# Sequence edits to a minibinder against a type VI secretion Zn-binding protein

Target, a Zn-binding protein involved in type VI secretion (possibly one domain of it): MTVPAVIGAPTEANGHPSACSEPATGSVESTDDAPLSIEGADVATHAAAVMHFPSHGHATDPMGNCIDYQTHDLTPDQDHLLTVNGEPVMCVDDSTTDPGSGGTATITDHGGNEILTVTES

Starting minibinder, 93 residues: GLLPIFIDEDGYALIVPDKNNPDGLDIEPPKSKEEVKELRKRYKEEFKDEIKDMVVEEGEDYLEVKYKKTSIRLNFKKRPEYRERVLELYKSQ

Computed backbone of the complex, before any changes:
């Protein structure tokens, strides 16, 4: 059972040094007009949303300071069988690789979808 | 069958077979009740073979469509009036 995420859903990415933000936090953010809203919450799709991570550090210098600050806009690796206007939805627990840390970036909650679930087999 | 989604005052959306993935389902953008009725007429012919495999389950506080490897559940526990609106449209021809 899989729950589609909406715009504003929280994201987390791991694999950063302890001197930096770990986990890094972000949210599912809109990149285009959403074709479907559920009680005012826009369903995230690969075409109209990204997992956005504001600037956060990925390494330490010799003094142990957090450095190598980057912003990420990421698309989850999963292709769900449910689409909206032909584009795959994003769901809770969808993930991809954080390109800076090499860790996992994940959608951690649906963010306000109390109606729609999908089951894929 | 072709289960509509009633979300709120924005209208209805249809759950249809995905034209690009034979195992998937697609939700079209919300449209008026009248537009959805016309689309259902057209799609019943277009998806006539797929509809035979689309099973709609009516639960006390949910509606679900099952199609091949995908099922979509609409939970109406907090909004039982939405369940009745969807069923009324779904059962109309």
């Amino acid at each position: 059972m899989t729950v589609p995420a909406v715009i504003g859903a929280p994201t987390e990415a791991n694999g950063h040094p302890s001197a930096c933000s770990e986990p890094a936090t972000g949210s599912v953010e809109s990149t285009d007009d959403a074709p479907l809203s559920i009680e005012g919450a826009d369903v995230a799709t690969h075409a109209a949303a990204v997992m956005h991570f504001p600037s956060h550090g990925h390494a330490t210098d010799p003094m142990g300071n957090c450095i190598d600050y980057q912003t990420h806009d990421l698309t989850p690796d999963q292709d769900h069988l449910l689409t909206v206007n032909g584009e795959p939805v994003m769901c809770v627990d969808d993930s991809t690789t954080d390109p800076g840390s090499g860790g996992t970036a994940t959608i951690t909650d649906h963010g306000g979808n109390e109606i729609l679930t999908v089951t894929e087999s | 069958g072709l289960l509509p989604i009633f979300i709120d005052e924005d209208g209805y959306a249809l759950i249809v077979p995905d034209k690009n993935n034979p195992d998937g389902l697609d939700i079209e953008p919300p449209k008026s009740k009248e537009e959805v009725k016309e689309l259902r007429k057209r799609y019943k012919e277009e998806f006539k073979d797929e509809i035979k495999d689309m099973v709609v389950e009516e639960g006390e506080d949910y509606l679900e469509v099952k199609y091949k490897k995908t099922s979509i559940r609409l939970n109406f526990k907090k909004r039982p009036e939405y369940r009745e609106r969807v069923l009324e449209l779904y059962k109309s021809q």

The site comprised two target strands, around L82–V84 and L116–E120, and nearby loops including P35–G40. Binder strand 3 paired with the first target strand and binder strand 6 with the second, while binder I7 lay against target L36 and I38. All structures were modelled, and the effect of each edit was judged by computation rather than measured. Each variant was built from, and compared with, the best design so far, termed the incumbent.

## The loop at binder position 7

I7L with E9P was predicted to stabilize the complex. Whereas I7 had rested on target L36 and I38, L7 lay against I38 and I115 and formed a backbone hydrogen bond with E39. Binder D8 also engaged target S37 and G40, and binder F76 reached I115. Position 9 made no lasting contact either way. Leucine's shape may have seated the loop better, although proline could have helped by stiffening it. This variant became the incumbent.

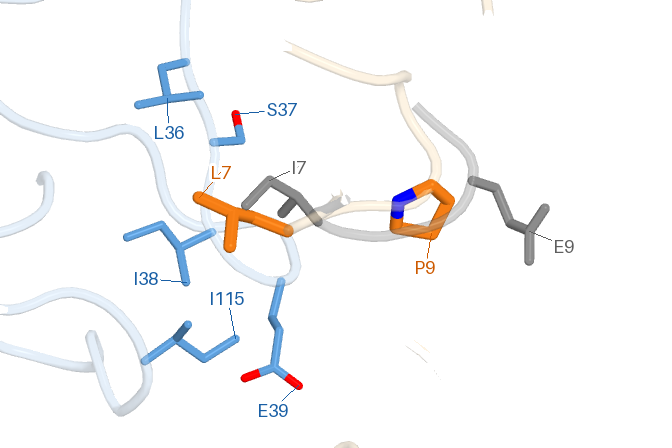
I7L and E9P near target L36–E39 and I115, with old side chains gray, new ones orange and target residues blue. In every panel, a dashed line is a polar contact in that particular model; the text goes by what most predictions agree on, which may be fewer bonds.

L7R with D18H was predicted to bind far worse. R7 lay against target S37, giving up leucine's contacts with I38, E39 and I115. H18 gained a hydrogen bond to target T83, and binder K78 a salt bridge to target E114, but these apparently could not offset placing a charge at a hydrophobic patch.

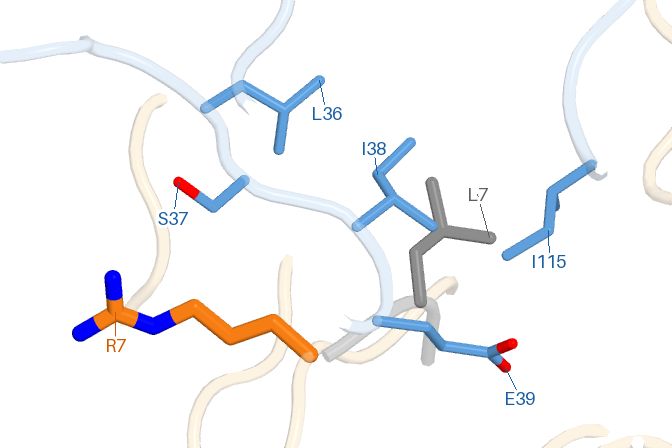
L7R beside target L36–E39 and I115.

## The paired strands and their flanks

K69E with I72T left the score essentially unchanged. E69 kept the backbone hydrogen bonds to target S121, which plausibly explained why charge reversal was tolerated. The smaller T72 only grazed target L82, where isoleucine had packed, while binder I27 gained contact with target V84. Neither edit was retained.

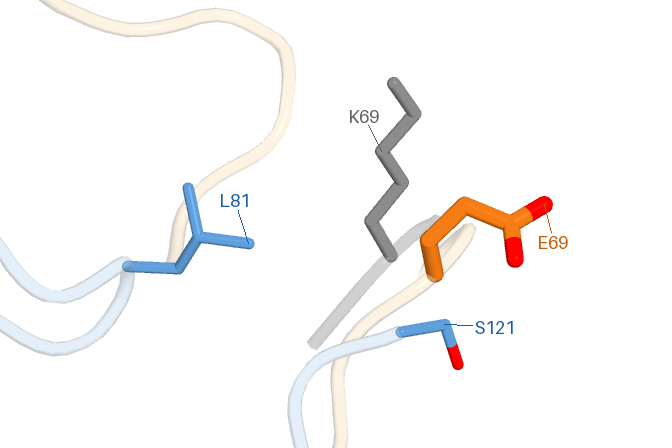
K69E with target L81 and S121.

L25S with N75L was predicted to destabilize the complex severely, and no reliable binding mode emerged. L25 had formed backbone hydrogen bonds with target L81 and T83, and N75 with target I115. Both strand pairings may have suffered, but the responsible edit could not be identified.

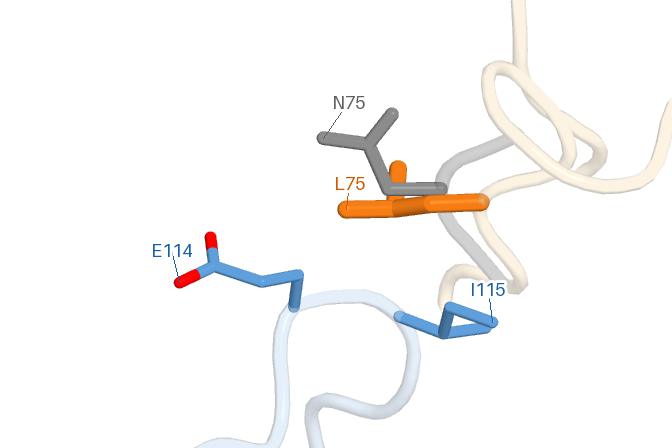
N75L near target E114 and I115, with the variant overlaid on the incumbent's pose.

D18K with G24A made no appreciable difference to predicted binding. K18 and A24 settled against target T83 and L81, respectively, which their predecessors had only brushed. Binder L25, however, lost a hydrogen bond to T83, and binder T70 lost contact with L81. Gains and losses may have cancelled, and the incumbent stood.

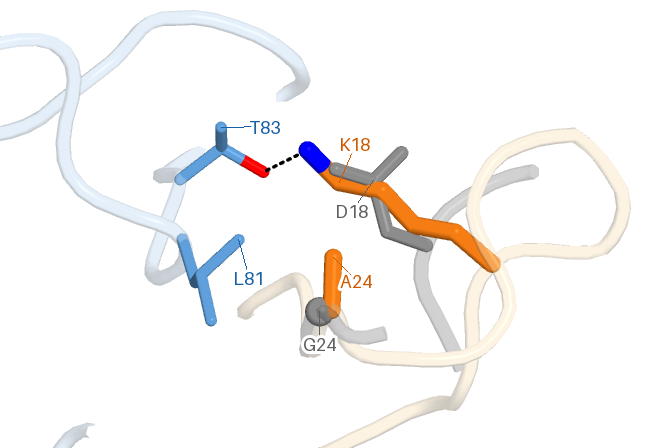
D18K and G24A beside target L81 and T83.

L25R with K69R was far inferior by the score, and the binder could not be placed with confidence. K69R preserved the charge beside target S121, at a position that had accepted glutamate. Suspicion therefore fell on R25, which introduced a charge near the hydrophobic target residues L81 and L82.

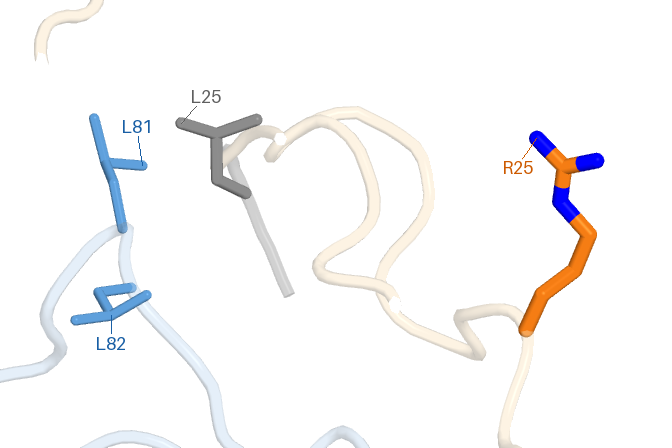
L25R near target L81 and L82, with the variant superposed on the incumbent's pose.

L7F with L25W was predicted to weaken binding. F7 merely skimmed target S37, losing leucine's hold on I38, E39 and I115, and binder D8 released S37 and G40. W25 preserved the strand hydrogen bonds, but binder I72 left target L82. Either large ring could have disturbed the fit, despite new contacts elsewhere.

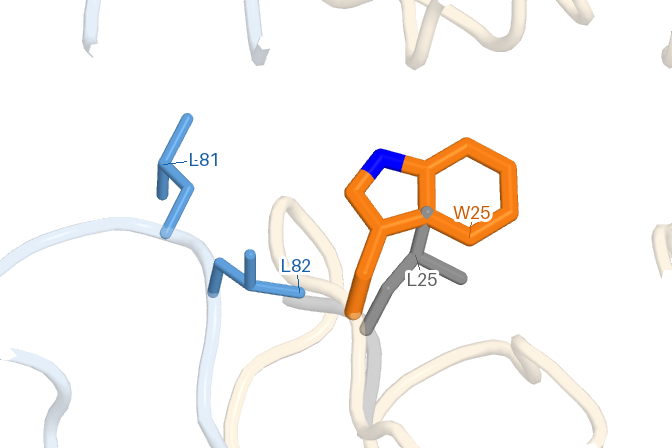
L25W beside target L81 and L82.

For L25Y with R73E, the prediction was worse binding. Both residues kept their backbone pairing, Y25 with target L81 and T83 and E73 with target T117. Binder I72 again lost target L82, and binder K69 no longer rested on target S121. Aromatic bulk at position 25 was a plausible cause, though E73 also brought negative charge to an acidic target.

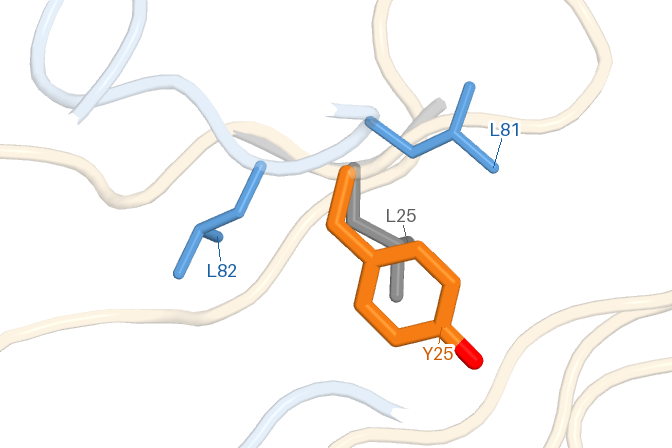
L25Y beside target L81 and L82.

## Contacts around the target's P35–G40 loop

D8G with P30F had a neutral effect on the score. G8 gave up aspartate's contact with target S37 and its hydrogen bonds to the E39 and G40 backbone. F30 lacked proline's contact with target L36, but binder P29 gained L36 and V84 while losing N85. This rearrangement may have offset the losses. The edits were not kept.

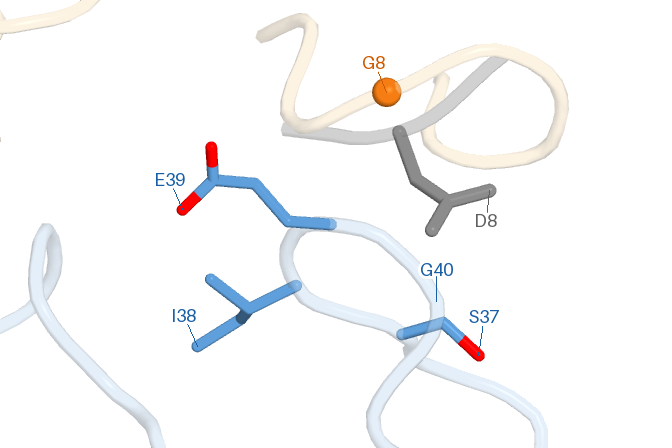
D8G beside target S37–G40.

L74D with R79L was predicted to weaken binding greatly. L74 had packed against target I115, and R79 had formed a salt bridge with target E39; neither replacement made a persistent contact. The binder shifted, and its L7 lost target I38. Both a hydrophobic contact and a charge pair were removed, so their costs could not be separated.

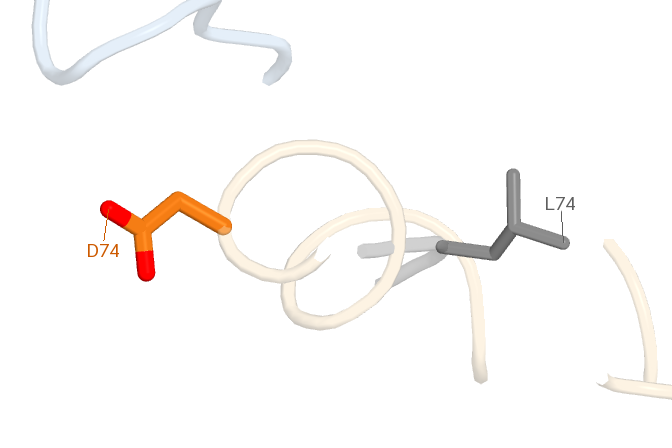
L74D, with the old binder overlaid on the new pose and no target residue near enough to be drawn.

## The hydrophobic surface around target L82

With I27N and S71Y, the complex was predicted to be strongly destabilized, and its geometry was uncertain. I27 had covered target L36 and L82 while pairing with T83 and N85, and S71 had paired with target T119. Polar asparagine probably suited that nonpolar surface poorly, although the bulky tyrosine could also have contributed.

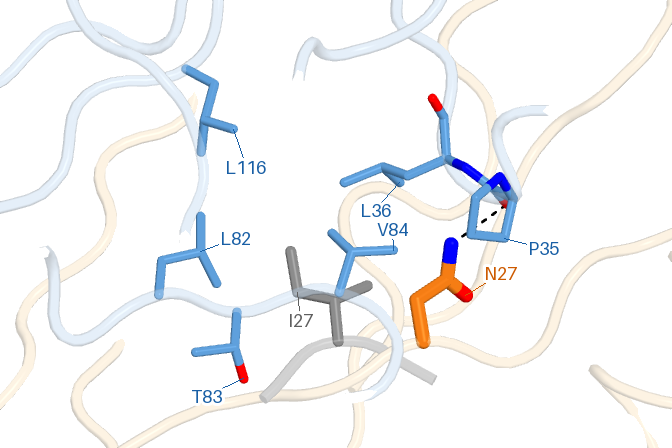
I27N among target P35, L36, L82–V84 and L116, with the variant overlaid on the incumbent's pose.

L7F with I72F was much inferior by the score. F72 reached target L116 as well as L82, but F7 lay on target L36 instead of I38 and I115 and lost the backbone bond to E39. Binder F76 also left I115. The added bulk may have displaced the loop at position 7.

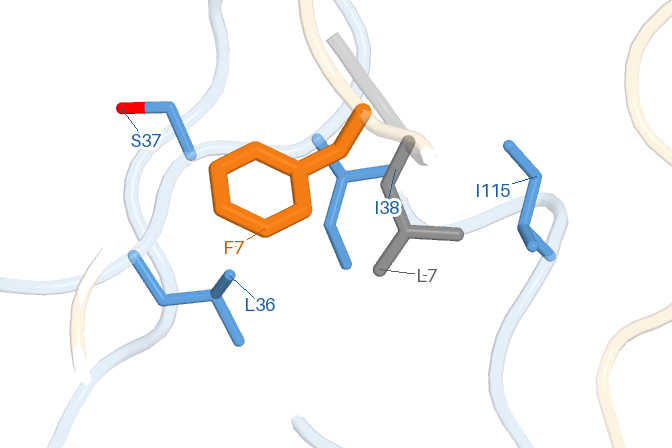
L7F beside target L36–I38 and I115.

D23F with L25W was predicted to bind much worse. Like aspartate, F23 scarcely reached target L81. W25 maintained the backbone pairing, yet binder I72 lost target L82, binder L7 lost target I115, and binder D8 lost its bond to target G40. The pattern was consistent with crowding at position 25.

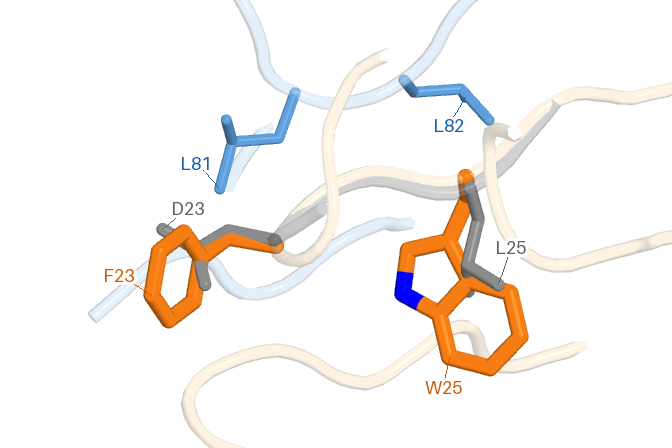
L25W and D23F beside target L81 and L82.

## Strand 3 and the neighbouring loops

E28L with P30A was predicted to strengthen binding. L28 only brushed target N85, and A30 gave up proline's contact with target L36. Between them, binder P29 gained L36 and V84, as it had in the P30F variant, but here it retained N85. Removing P30 may have let P29 settle, and removing E28 may have eased repulsion from the acidic target. Both edits passed into the new incumbent.

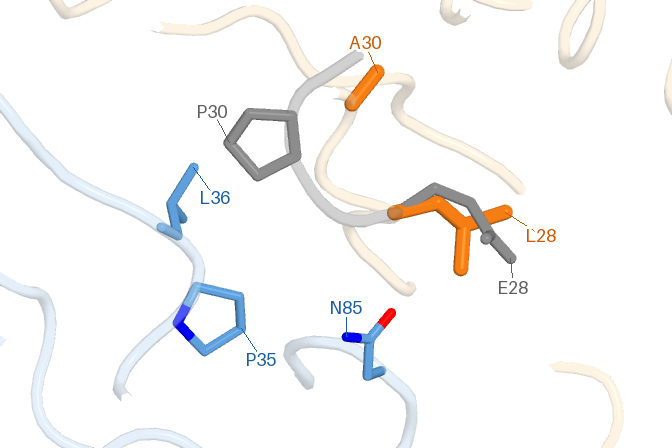
P30A and E28L near target P35, L36 and N85.

D10N with D23N scored about level with this incumbent and was not adopted. Position 10 remained without a stable contact, and N23 lay against target L81 as D23 now did. These charges appeared to matter little.

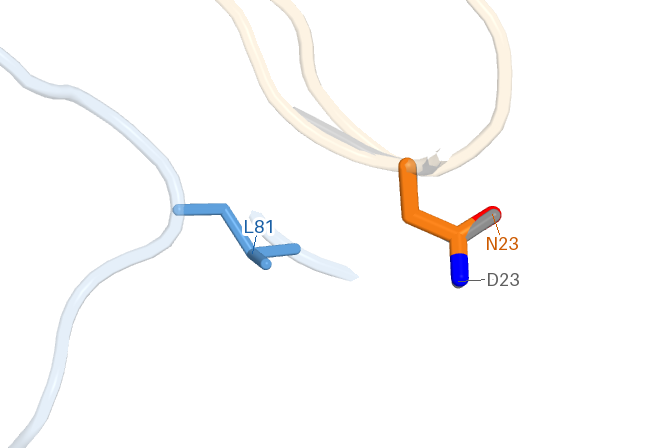
D23N beside target L81.

L7F with L25F was predicted to destabilize the complex. F7 stayed on target I38 and I115 but lost the backbone bond to E39, and binder D8 released target S37 and G40. F25 remained paired with target L81 and T83, though it lost an additional hydrogen bond to T83. Binder I72 parted from target L82, as with every aromatic tried at position 25.

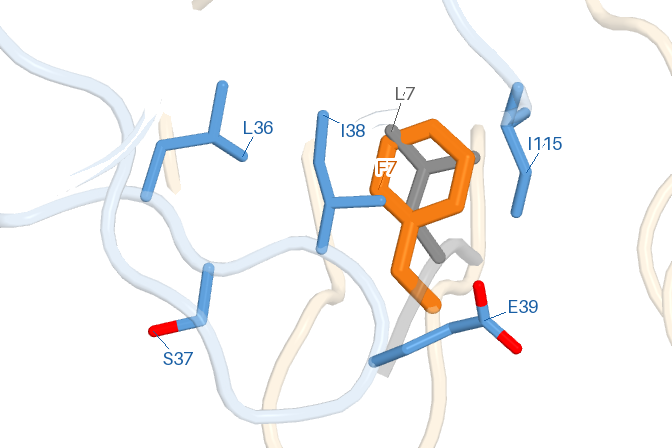
L7F beside target L36–E39 and I115.

## The resulting interface

The best design carried I7L, E9P, E28L and P30A. It was superior to the start by the score, with a confidently predicted interface.

Final sequence: GLLPIFLDPDGYALIVPDKNNPDGLDILPAKSKEEVKELRKRYKEEFKDEIKDMVVEEGEDYLEVKYKKTSIRLNFKKRPEYRERVLELYKSQ

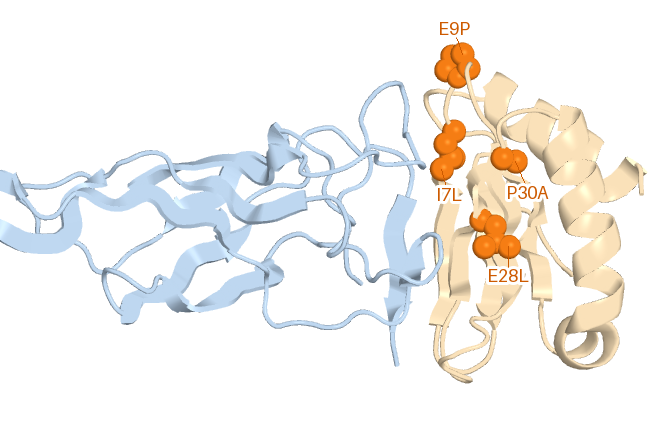
The final complex, with the target pale blue, the binder pale orange and side chains differing from the start as orange spheres.

The predictions favored a binder that paired its backbone with both target strands, through positions 25 and 27 on one side and 69, 71, 73 and 75 on the other. Around this frame they favored aliphatic side chains: binder L7 on target I38 and I115, I27 on L36 and L82, P29 on P35, L36 and V84, and L74 on I115. Leucine was preferred at binder position 25. Polar support came from binder D26 at target T83, N85 and G86, and from binder R79 at target E39. Binder positions 8, 10, 18, 24 and 69 tolerated change, and position 72 accepted threonine.

Because edits came in pairs, individual preferences remained inferences. The predictions nonetheless argued against aromatic or charged residues at binder positions 7 and 25, serine at 25, and polar replacements for I27 or L74.